User: The target is rubrerythrin from Bacillota, and the site is a mostly helical surface with adjoining loops.

Target sequence: MTQEEYAAILKLAIANEADAYEFYKGVSERAADTVIQKMFSQLAAEEQGHQKLLAGFLAGNCTSLHFHESADYKISETVDKPKLSLSMKPADAIALAMKNEEEAMNMYADFANASADPGQKKIFQELSAMEKNHKTKLEEYYVNIAYAEVW

Starting minibinder, 64 residues: HRDLIELLIELERLIEEIADELERDGDRMSEAERREKRRRIPMLRPAYDRAAERLVYRLEREAQ

The predicted pose of the binder on its target:
């Protein structure tokens, strides 16, 4: 993979983090429940931090990426992807976010598996781990919201 | 969303350059060279598709 091709992939990752930030911020601002407001505000802050880290890496200000890989509960795979709507219920908003993070996680894992260069392979592995971490946090929230009546 | 449109154009150009090179010069390349160039297209095509999905997502948000 050329440096130009690799830079294009990193620009996509940055755009993905920016979109996640705007989505989570929007949910936080519209949520009536203060617990949900705080949850999505924290997710938005994490996405903004990741966006800045990746932008720094692309600009050459950072020499490595490392994200802690969390356990995968595999809940997002059991849920259909909802359509985006301002009137979305909290559970549907979380399900949409989980599916988007799952898709990104799998895309970067596929890029890592296809990469011959060890350095590029490692960066794609780290990007996949970043998306898995977001997916897992959302899965925790989804269980709490979707099954609140049982609990 | 101008950043995503520019990214889509860049990704399409990169994919087309590889495909054109393989068509134009493929018979004169070693097997290793052809294999390396062929692997780059399936890495870039999903990136293009994902960028297109992000653009659609942003346009839907703006419409609300």
């Amino acid at each position: 993979m050329t440096q130009e091709e690799y830079a294009a992939i990193l620009k996509l990752a940055i755009a993905n983090e920016a979109d996640a930030y705007e989505f989570y911020k929007g949910v936080s601002e519209r949520a009536a429940d203060t617990v949900i407001q705080k949850m999505f505000s924290q997710l938005a802050a994490e996405e903004q931090g990741h966006q800045k880290l990746l932008a720094g890496f692309l600009a050459g200000n950072c020499t490595s990426l490392h994200f802690h890989e969390s356990a995968d509960y595999k809940i997002s795979e059991t849920v259909d992807k909802p359509k985006l709507s301002l009137s979305m219920k909290p559970a549907d908003a979380i399900a949409l976010a989980m599916k988007n993070e799952e898709e990104a996680m799998n895309m970067y894992a596929d890029f890592a598996n296809a990469s011959a260069d060890p350095g590029q392979k490692k960066i794609f592995q780290e990007l996949s781990a970043m998306e898995k971490n977001h997916k897992t946090k959302l899965e925790e929230y989804y269980v709490n919201i979707a099954y609140a009546e049982v609990w | 969303h101008r950043d995503l449109i520019e990214l889509l154009i860049e990704l399409e150009r990169l994919i087309e350059e590889i495909a054109d090179e393989l068509e134009r010069d493929g018979d004169r390349m070693s097997e290793a060279e052809r294999r390396e160039k062929r692997r780059r297209i399936p890495m870039l095509r999903p990136a293009y598709d994902r960028a297109a999905e992000r653009l659609v997502y942003r346009l839907e948000r703006e419409a609300q």

How do they fit together?

Reply: The binder's first helix lies by target E4, A8, K11 and L12, while its second runs from target M1 and F111 toward D19 and L84. All structures and binding outcomes here are computed, not measured. Each variant is compared with the parent sequence, meaning the best design so far, and mutations always refer to the binder.

User: What does L14Q/A47L do?

Reply: It is predicted to bind far more weakly. In the parent sequence, first-helix L14 rests against target E4 and E5, and second-helix A47 against target F111. Glutamine adds polarity and leucine adds bulk, but the variant has no reliable pose to show which matters.

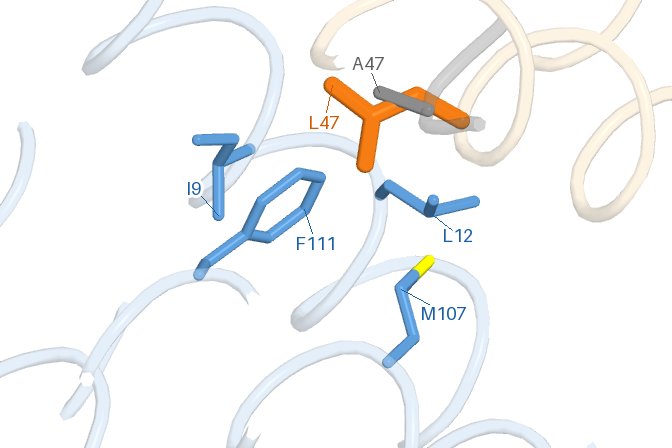
A47L is shown near target L12, M107 and F111, with the old side chain gray, the new one orange and target residues blue. Throughout, dashed lines are the polar contacts of just the one model drawn; the text counts only contacts that most of the models share.

User: And E10K/L14N?

Reply: This pair is also predicted to bind much more weakly, and its placement is uncertain. Binder E10 forms a salt bridge with target K11, so lysine may turn attraction into repulsion. Asparagine could also forfeit the packing of binder L14.

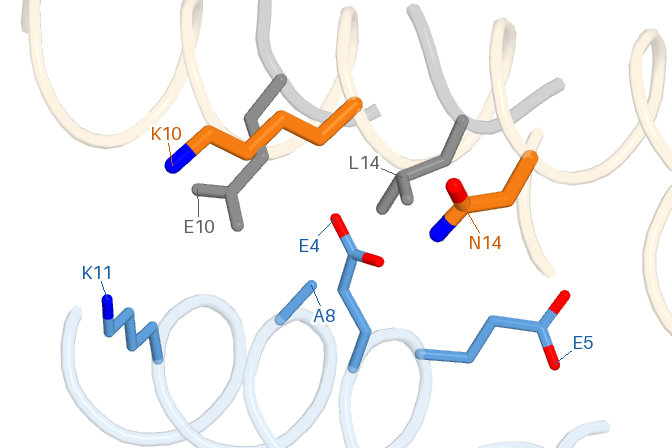
E10K/L14N appears beside target E4, E5, A8 and K11.

User: How does R13K/R39I/Q64M fare?

Reply: It is predicted to bind more weakly. Originally, binder R13 pairs with target E4, binder R39 grazes target A114 and A116, and the binder's terminal Q64 hydrogen-bonds to the backbone of target L86. Without a trustworthy pose, the cause stays open.

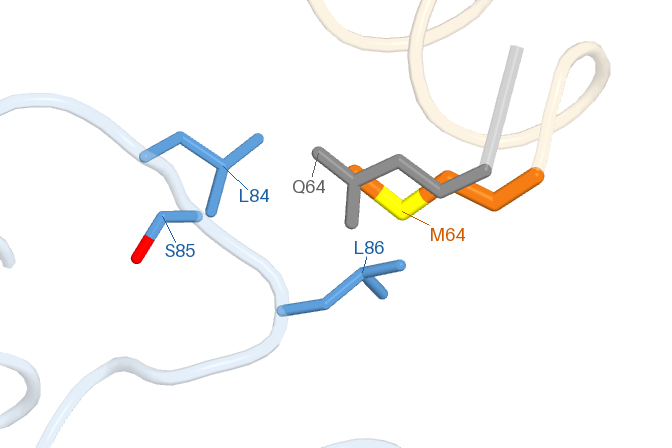
Q64M is drawn with target L84, S85 and L86.

User: What about L7I/R58Y?

Reply: The variant is predicted to bind far more weakly. Binder L7 nestles among target A8, K11 and L12, while binder R58 forms a salt bridge with target D19. Isoleucine branches closer to the backbone and tyrosine lacks the charge, but their contacts cannot be assigned.

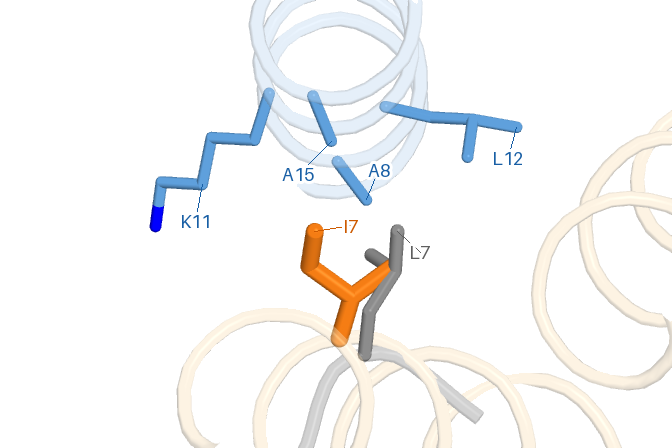
L7I is shown among target A8, K11, L12 and A15.

User: And R39V/R58V?

Reply: Again the design is predicted to bind much more weakly, with no dependable pose. Valine cannot replace binder R58's salt bridge to target D19. It is also a poor helix former, so two valines might unsettle the second helix.

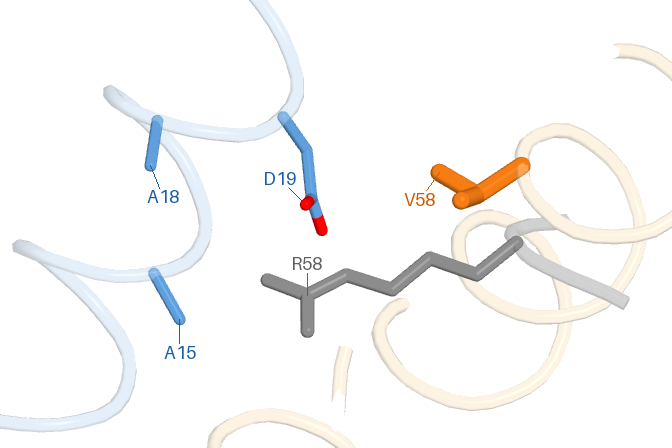
R58V appears with target A15, A18 and D19.

User: What happens with E10Q/L14Y/E60I?

Reply: It is predicted to bind more weakly. Glutamine removes the charge facing target K11, and tyrosine puts a large ring where leucine meets target E4 and E5. Binder E60 has no lasting contact to lose. The new arrangement is unresolved, so crowding is only a possibility.

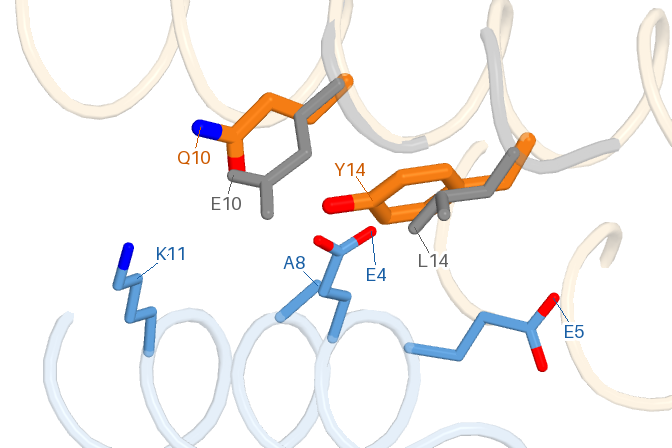
E10Q/L14Y is drawn beside target E4, E5, A8 and K11.

User: How about L11Y/R39K/A51E?

Reply: This combination is predicted to bind far more weakly and cannot be placed reliably. Binder L11 sits against target A8, while binder R39 and A51 only brush the target, the latter at L12. A bulky ring or a charge may suit these nonpolar spots poorly.

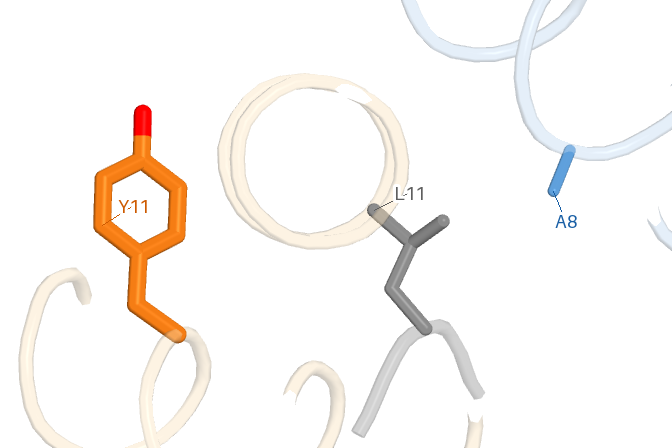
L11Y is shown by target A8, with the variant overlaid on the parent sequence's pose.

User: What does A51L/R54K do?

Reply: It is predicted to bind much more weakly. Binder A51 grows beside target L12, and binder R54, which pairs with target D19, keeps its charge but shortens. Position 51 may have little room, although there is no credible pose to confirm that.

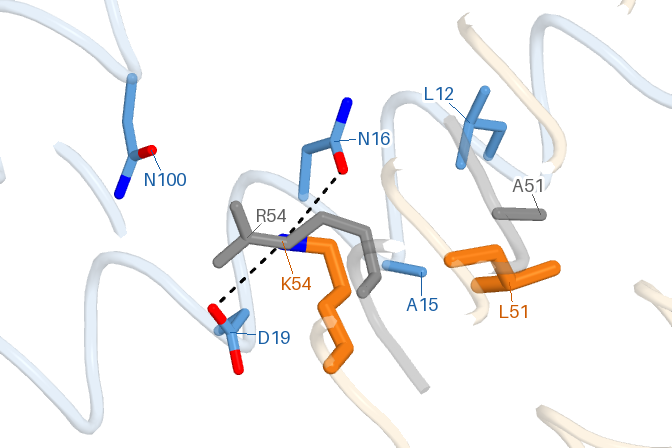
A51L/R54K appears near target L12, N16 and D19.

User: And R54Y/R58Q?

Reply: This variant is predicted to bind about as tightly, so the starting design remains the parent sequence. Both arginines lose their salt bridges to target D19. Binder Q58 makes no steady contact, but Y54 spreads over target L12, A15, N16 and D19, hydrogen-bonding to N16. Binder R61 now pairs with target D19, and binder E53 with target K81, which plausibly offsets the losses.

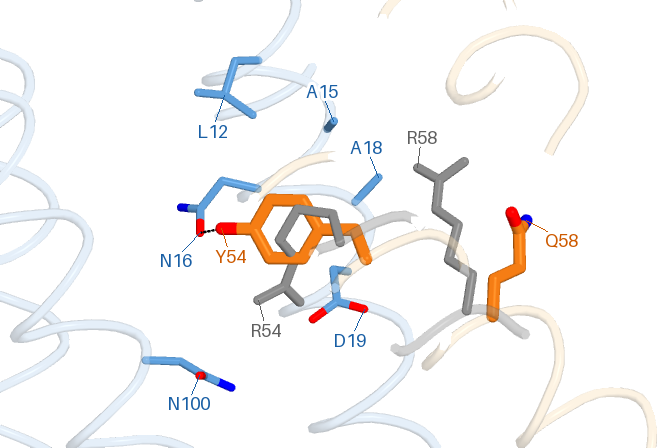
R54Y/R58Q is shown with target L12, A15, N16 and D19.

User: What about H1N/R40D?

Reply: It is predicted to bind more tightly and becomes the parent sequence. Binder position 1 has no stable contact before or after. In the second helix, R40 touches target M1 and forms a salt bridge with target E5; D40 lies against both, bringing like charges together. These contacts do not explain the gain, and neither mutation is tested alone.

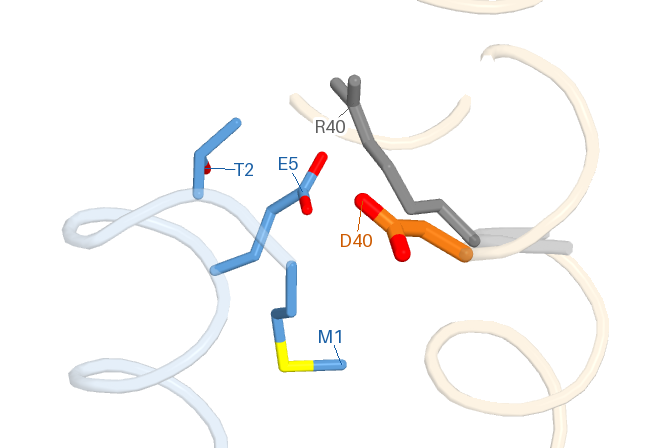
R40D is drawn with target M1, T2 and E5.

User: How does P46M/R50F/R61L fare?

Reply: The trio is predicted to bind more tightly, and all three mutations carry forward. Binder M46 keeps proline's contact with target F111 and adds D110. Binder F50 gives up arginine's salt bridge to target E103 and hydrogen bond to the N100 backbone, but nestles among target L12, N16, E103, A104 and M107. Binder L61 settles against target L84 and L86, where arginine only skims the surface. Better nonpolar packing and removing a proline from the second helix could both contribute.

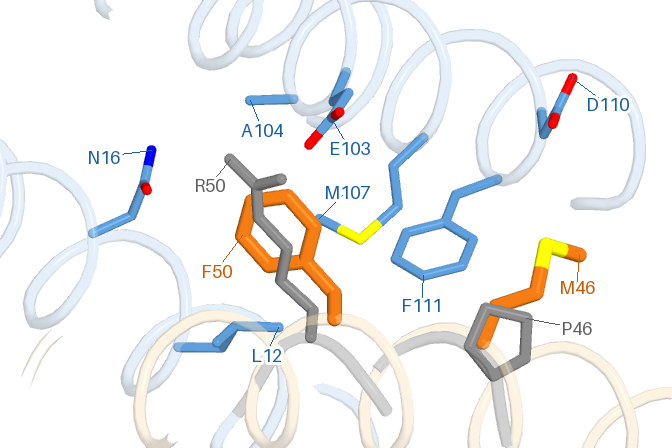
P46M/R50F appears among target L12, N16, M107, D110 and F111.

User: And L11H/R39N?

Reply: It is predicted to bind far more weakly. Binder H11 presses on target A8, which leucine now only grazes, and binder N39 loses arginine's faint contacts. Despite some gains elsewhere, binder L7 leaves target A8, D40 stops packing against target E5, and Q64 against target L86. The helices may sit less favorably.

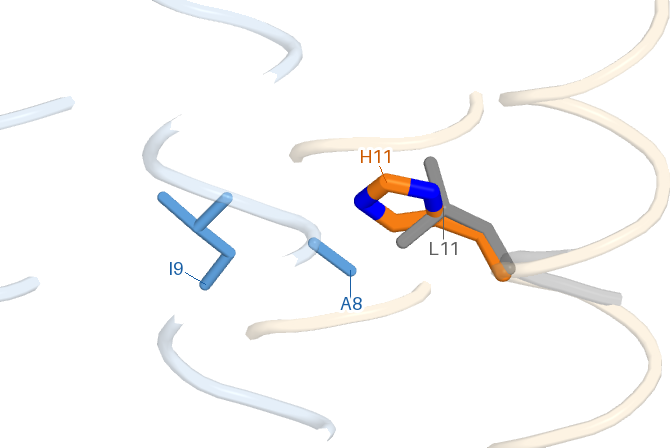
L11H is shown beside target A8 and I9.

User: What happens with L4D/L7E/E10R?

Reply: This design is predicted to bind much more weakly, with no settled pose. Binder L4 is peripheral, near target A15, but L7 covers target A8, K11 and L12. Charging these leucines probably sacrifices nonpolar contact, while binder R10 could repel target K11.

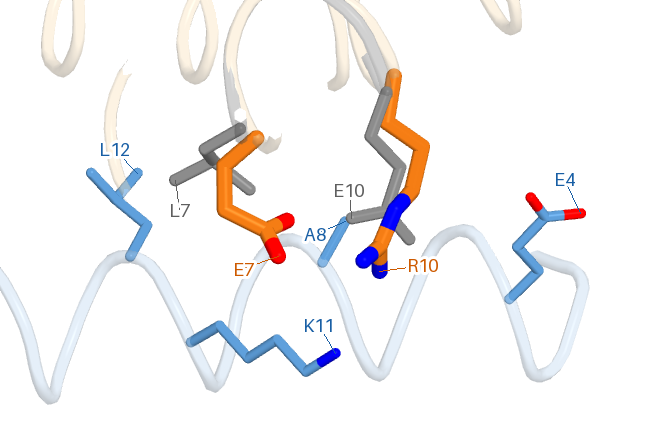
L7E/E10R is drawn with target E4, A8, K11 and L12.

User: How about D40E/L61E?

Reply: It is predicted to bind more weakly. Binder E40 trades aspartate's packing for a hydrogen bond to the backbone of target M1, and stays near the negative target E5. Binder E61 keeps target L84 but loses L86. That leucine pair likely prefers a nonpolar partner, though either mutation could be responsible.

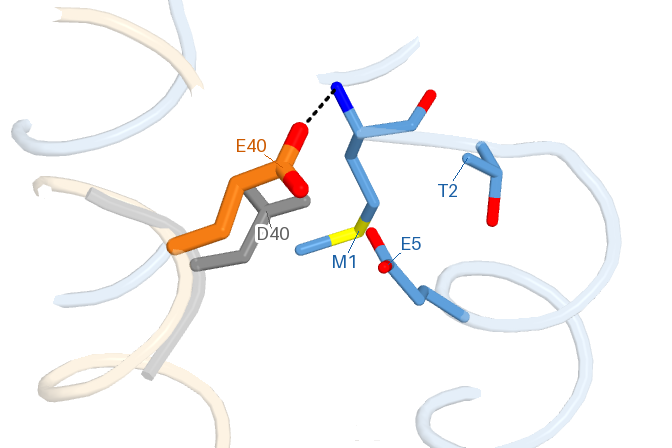
D40E appears next to target M1, T2 and E5.

User: What does R13N/F50Y/Q64Y do?

Reply: The result is predicted to bind more weakly. Binder N13 loses the salt bridge to target E4, and Y64 loses backbone hydrogen bonds to target L84 and L86. Binder Y50 leaves target L12, N16 and A104 to lie against M107 and F111 and hydrogen-bond to D110. Its hydroxyl may favor a different seat for the ring.

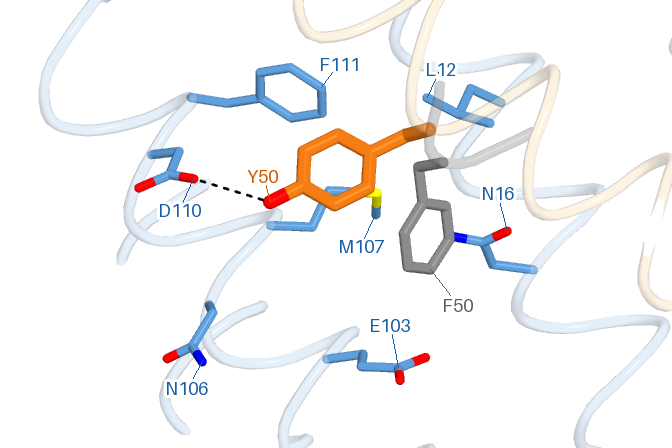
F50Y is shown with target L12, N16, M107, D110 and F111.

User: And L14V/R39L?

Reply: It is predicted to bind far more weakly, and its position on the target is unclear. Valine may not reach target E4 and E5 as binder L14 does. Binder R39 makes only glancing contacts, yet every variant replacing it also fares worse, so it cannot be dismissed.

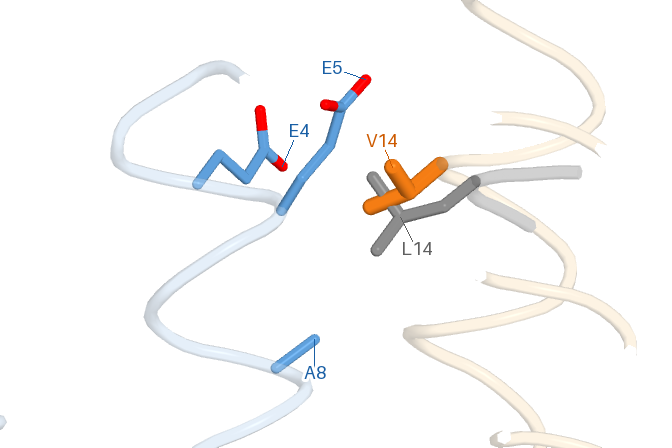
L14V is drawn beside target E4, E5 and A8.

User: What about F50I/E53A?

Reply: Predicted binding is essentially unchanged, and the parent sequence stays. Binder I50 retains only target L12 and M107 of phenylalanine's partners. Meanwhile, A53 removes a negative charge near target E103, and binder R54 gains a hydrogen bond to target N16. Reduced packing and relieved repulsion may cancel.

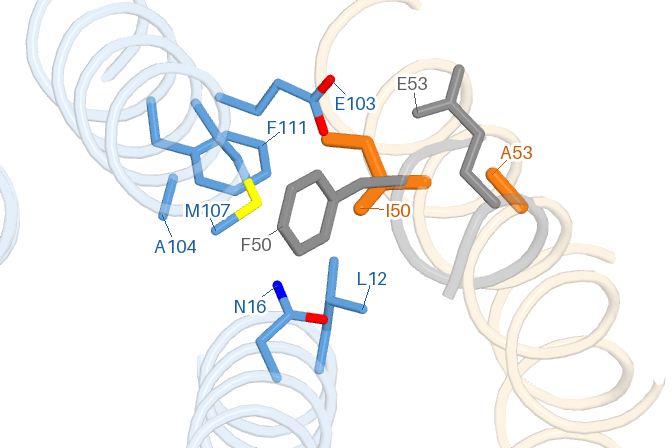
F50I/E53A appears among target L12, N16, E103 and M107.

User: How does I18L/Y57W fare?

Reply: It is predicted to bind more tightly, and both mutations are kept. Binder position 18 only brushes target E5 either way. In the second helix, Y57 skims target L84, L96 and N100, whereas W57 rests against target D19, F23, L84 and L96. The larger ring plausibly fills this mostly nonpolar patch better. However, binder E36 and D40 also gain hydrogen bonds to the backbone of target M1, and neither mutation is isolated.

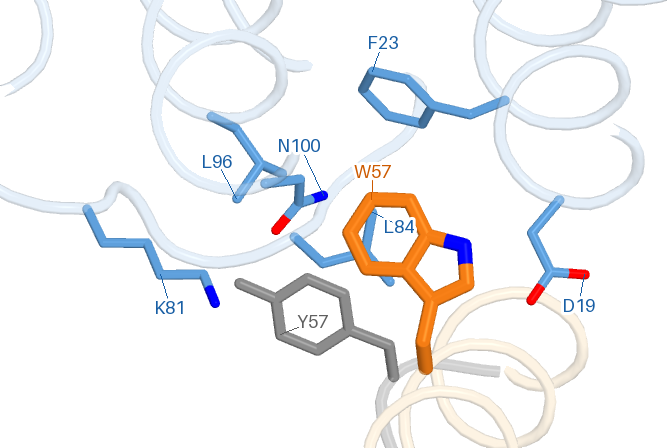
Y57W is shown among target D19, F23, L84 and L96.

User: Which design is best overall?

Reply: The one carrying H1N/I18L/R40D/P46M/R50F/Y57W/R61L. It is predicted to bind far more tightly than the start, and its modelled interface is confident.

Final sequence: NRDLIELLIELERLIEELADELERDGDRMSEAERREKRRDIPMLRMAYDFAAERLVWRLELEAQ

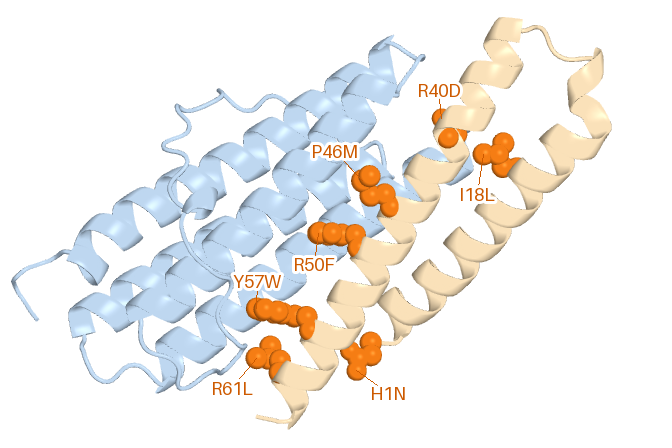
The whole final complex shows the target in pale blue and the binder in pale orange, with side chains that differ from the start as orange spheres.

User: What does this target want from a binder?

Reply: The predictions favor large nonpolar side chains along the binder's second helix: M43 and M46 around target F111, F50 between target L12 and M107, W57 against target F23 and L96, and L61 on target L84 and L86. On the first helix, they favor keeping leucines at 7, 11 and 14, with E10 and R13 complementing target K11 and E4. Binder D40 and Q64 hold the target's backbone at opposite ends of the site.

Some positions look negotiable. Binder R58 pairs with target D19, but glutamine is tolerated there alongside Y54, as is isoleucine at 50 alongside A53.

Since mutations come in groups, the cautions are tentative. The predictions argue against replacing those first-helix leucines or binder R39, placing a positive charge opposite target K11, enlarging binder A51, or putting tyrosine at binder position 50 or an acid at 61.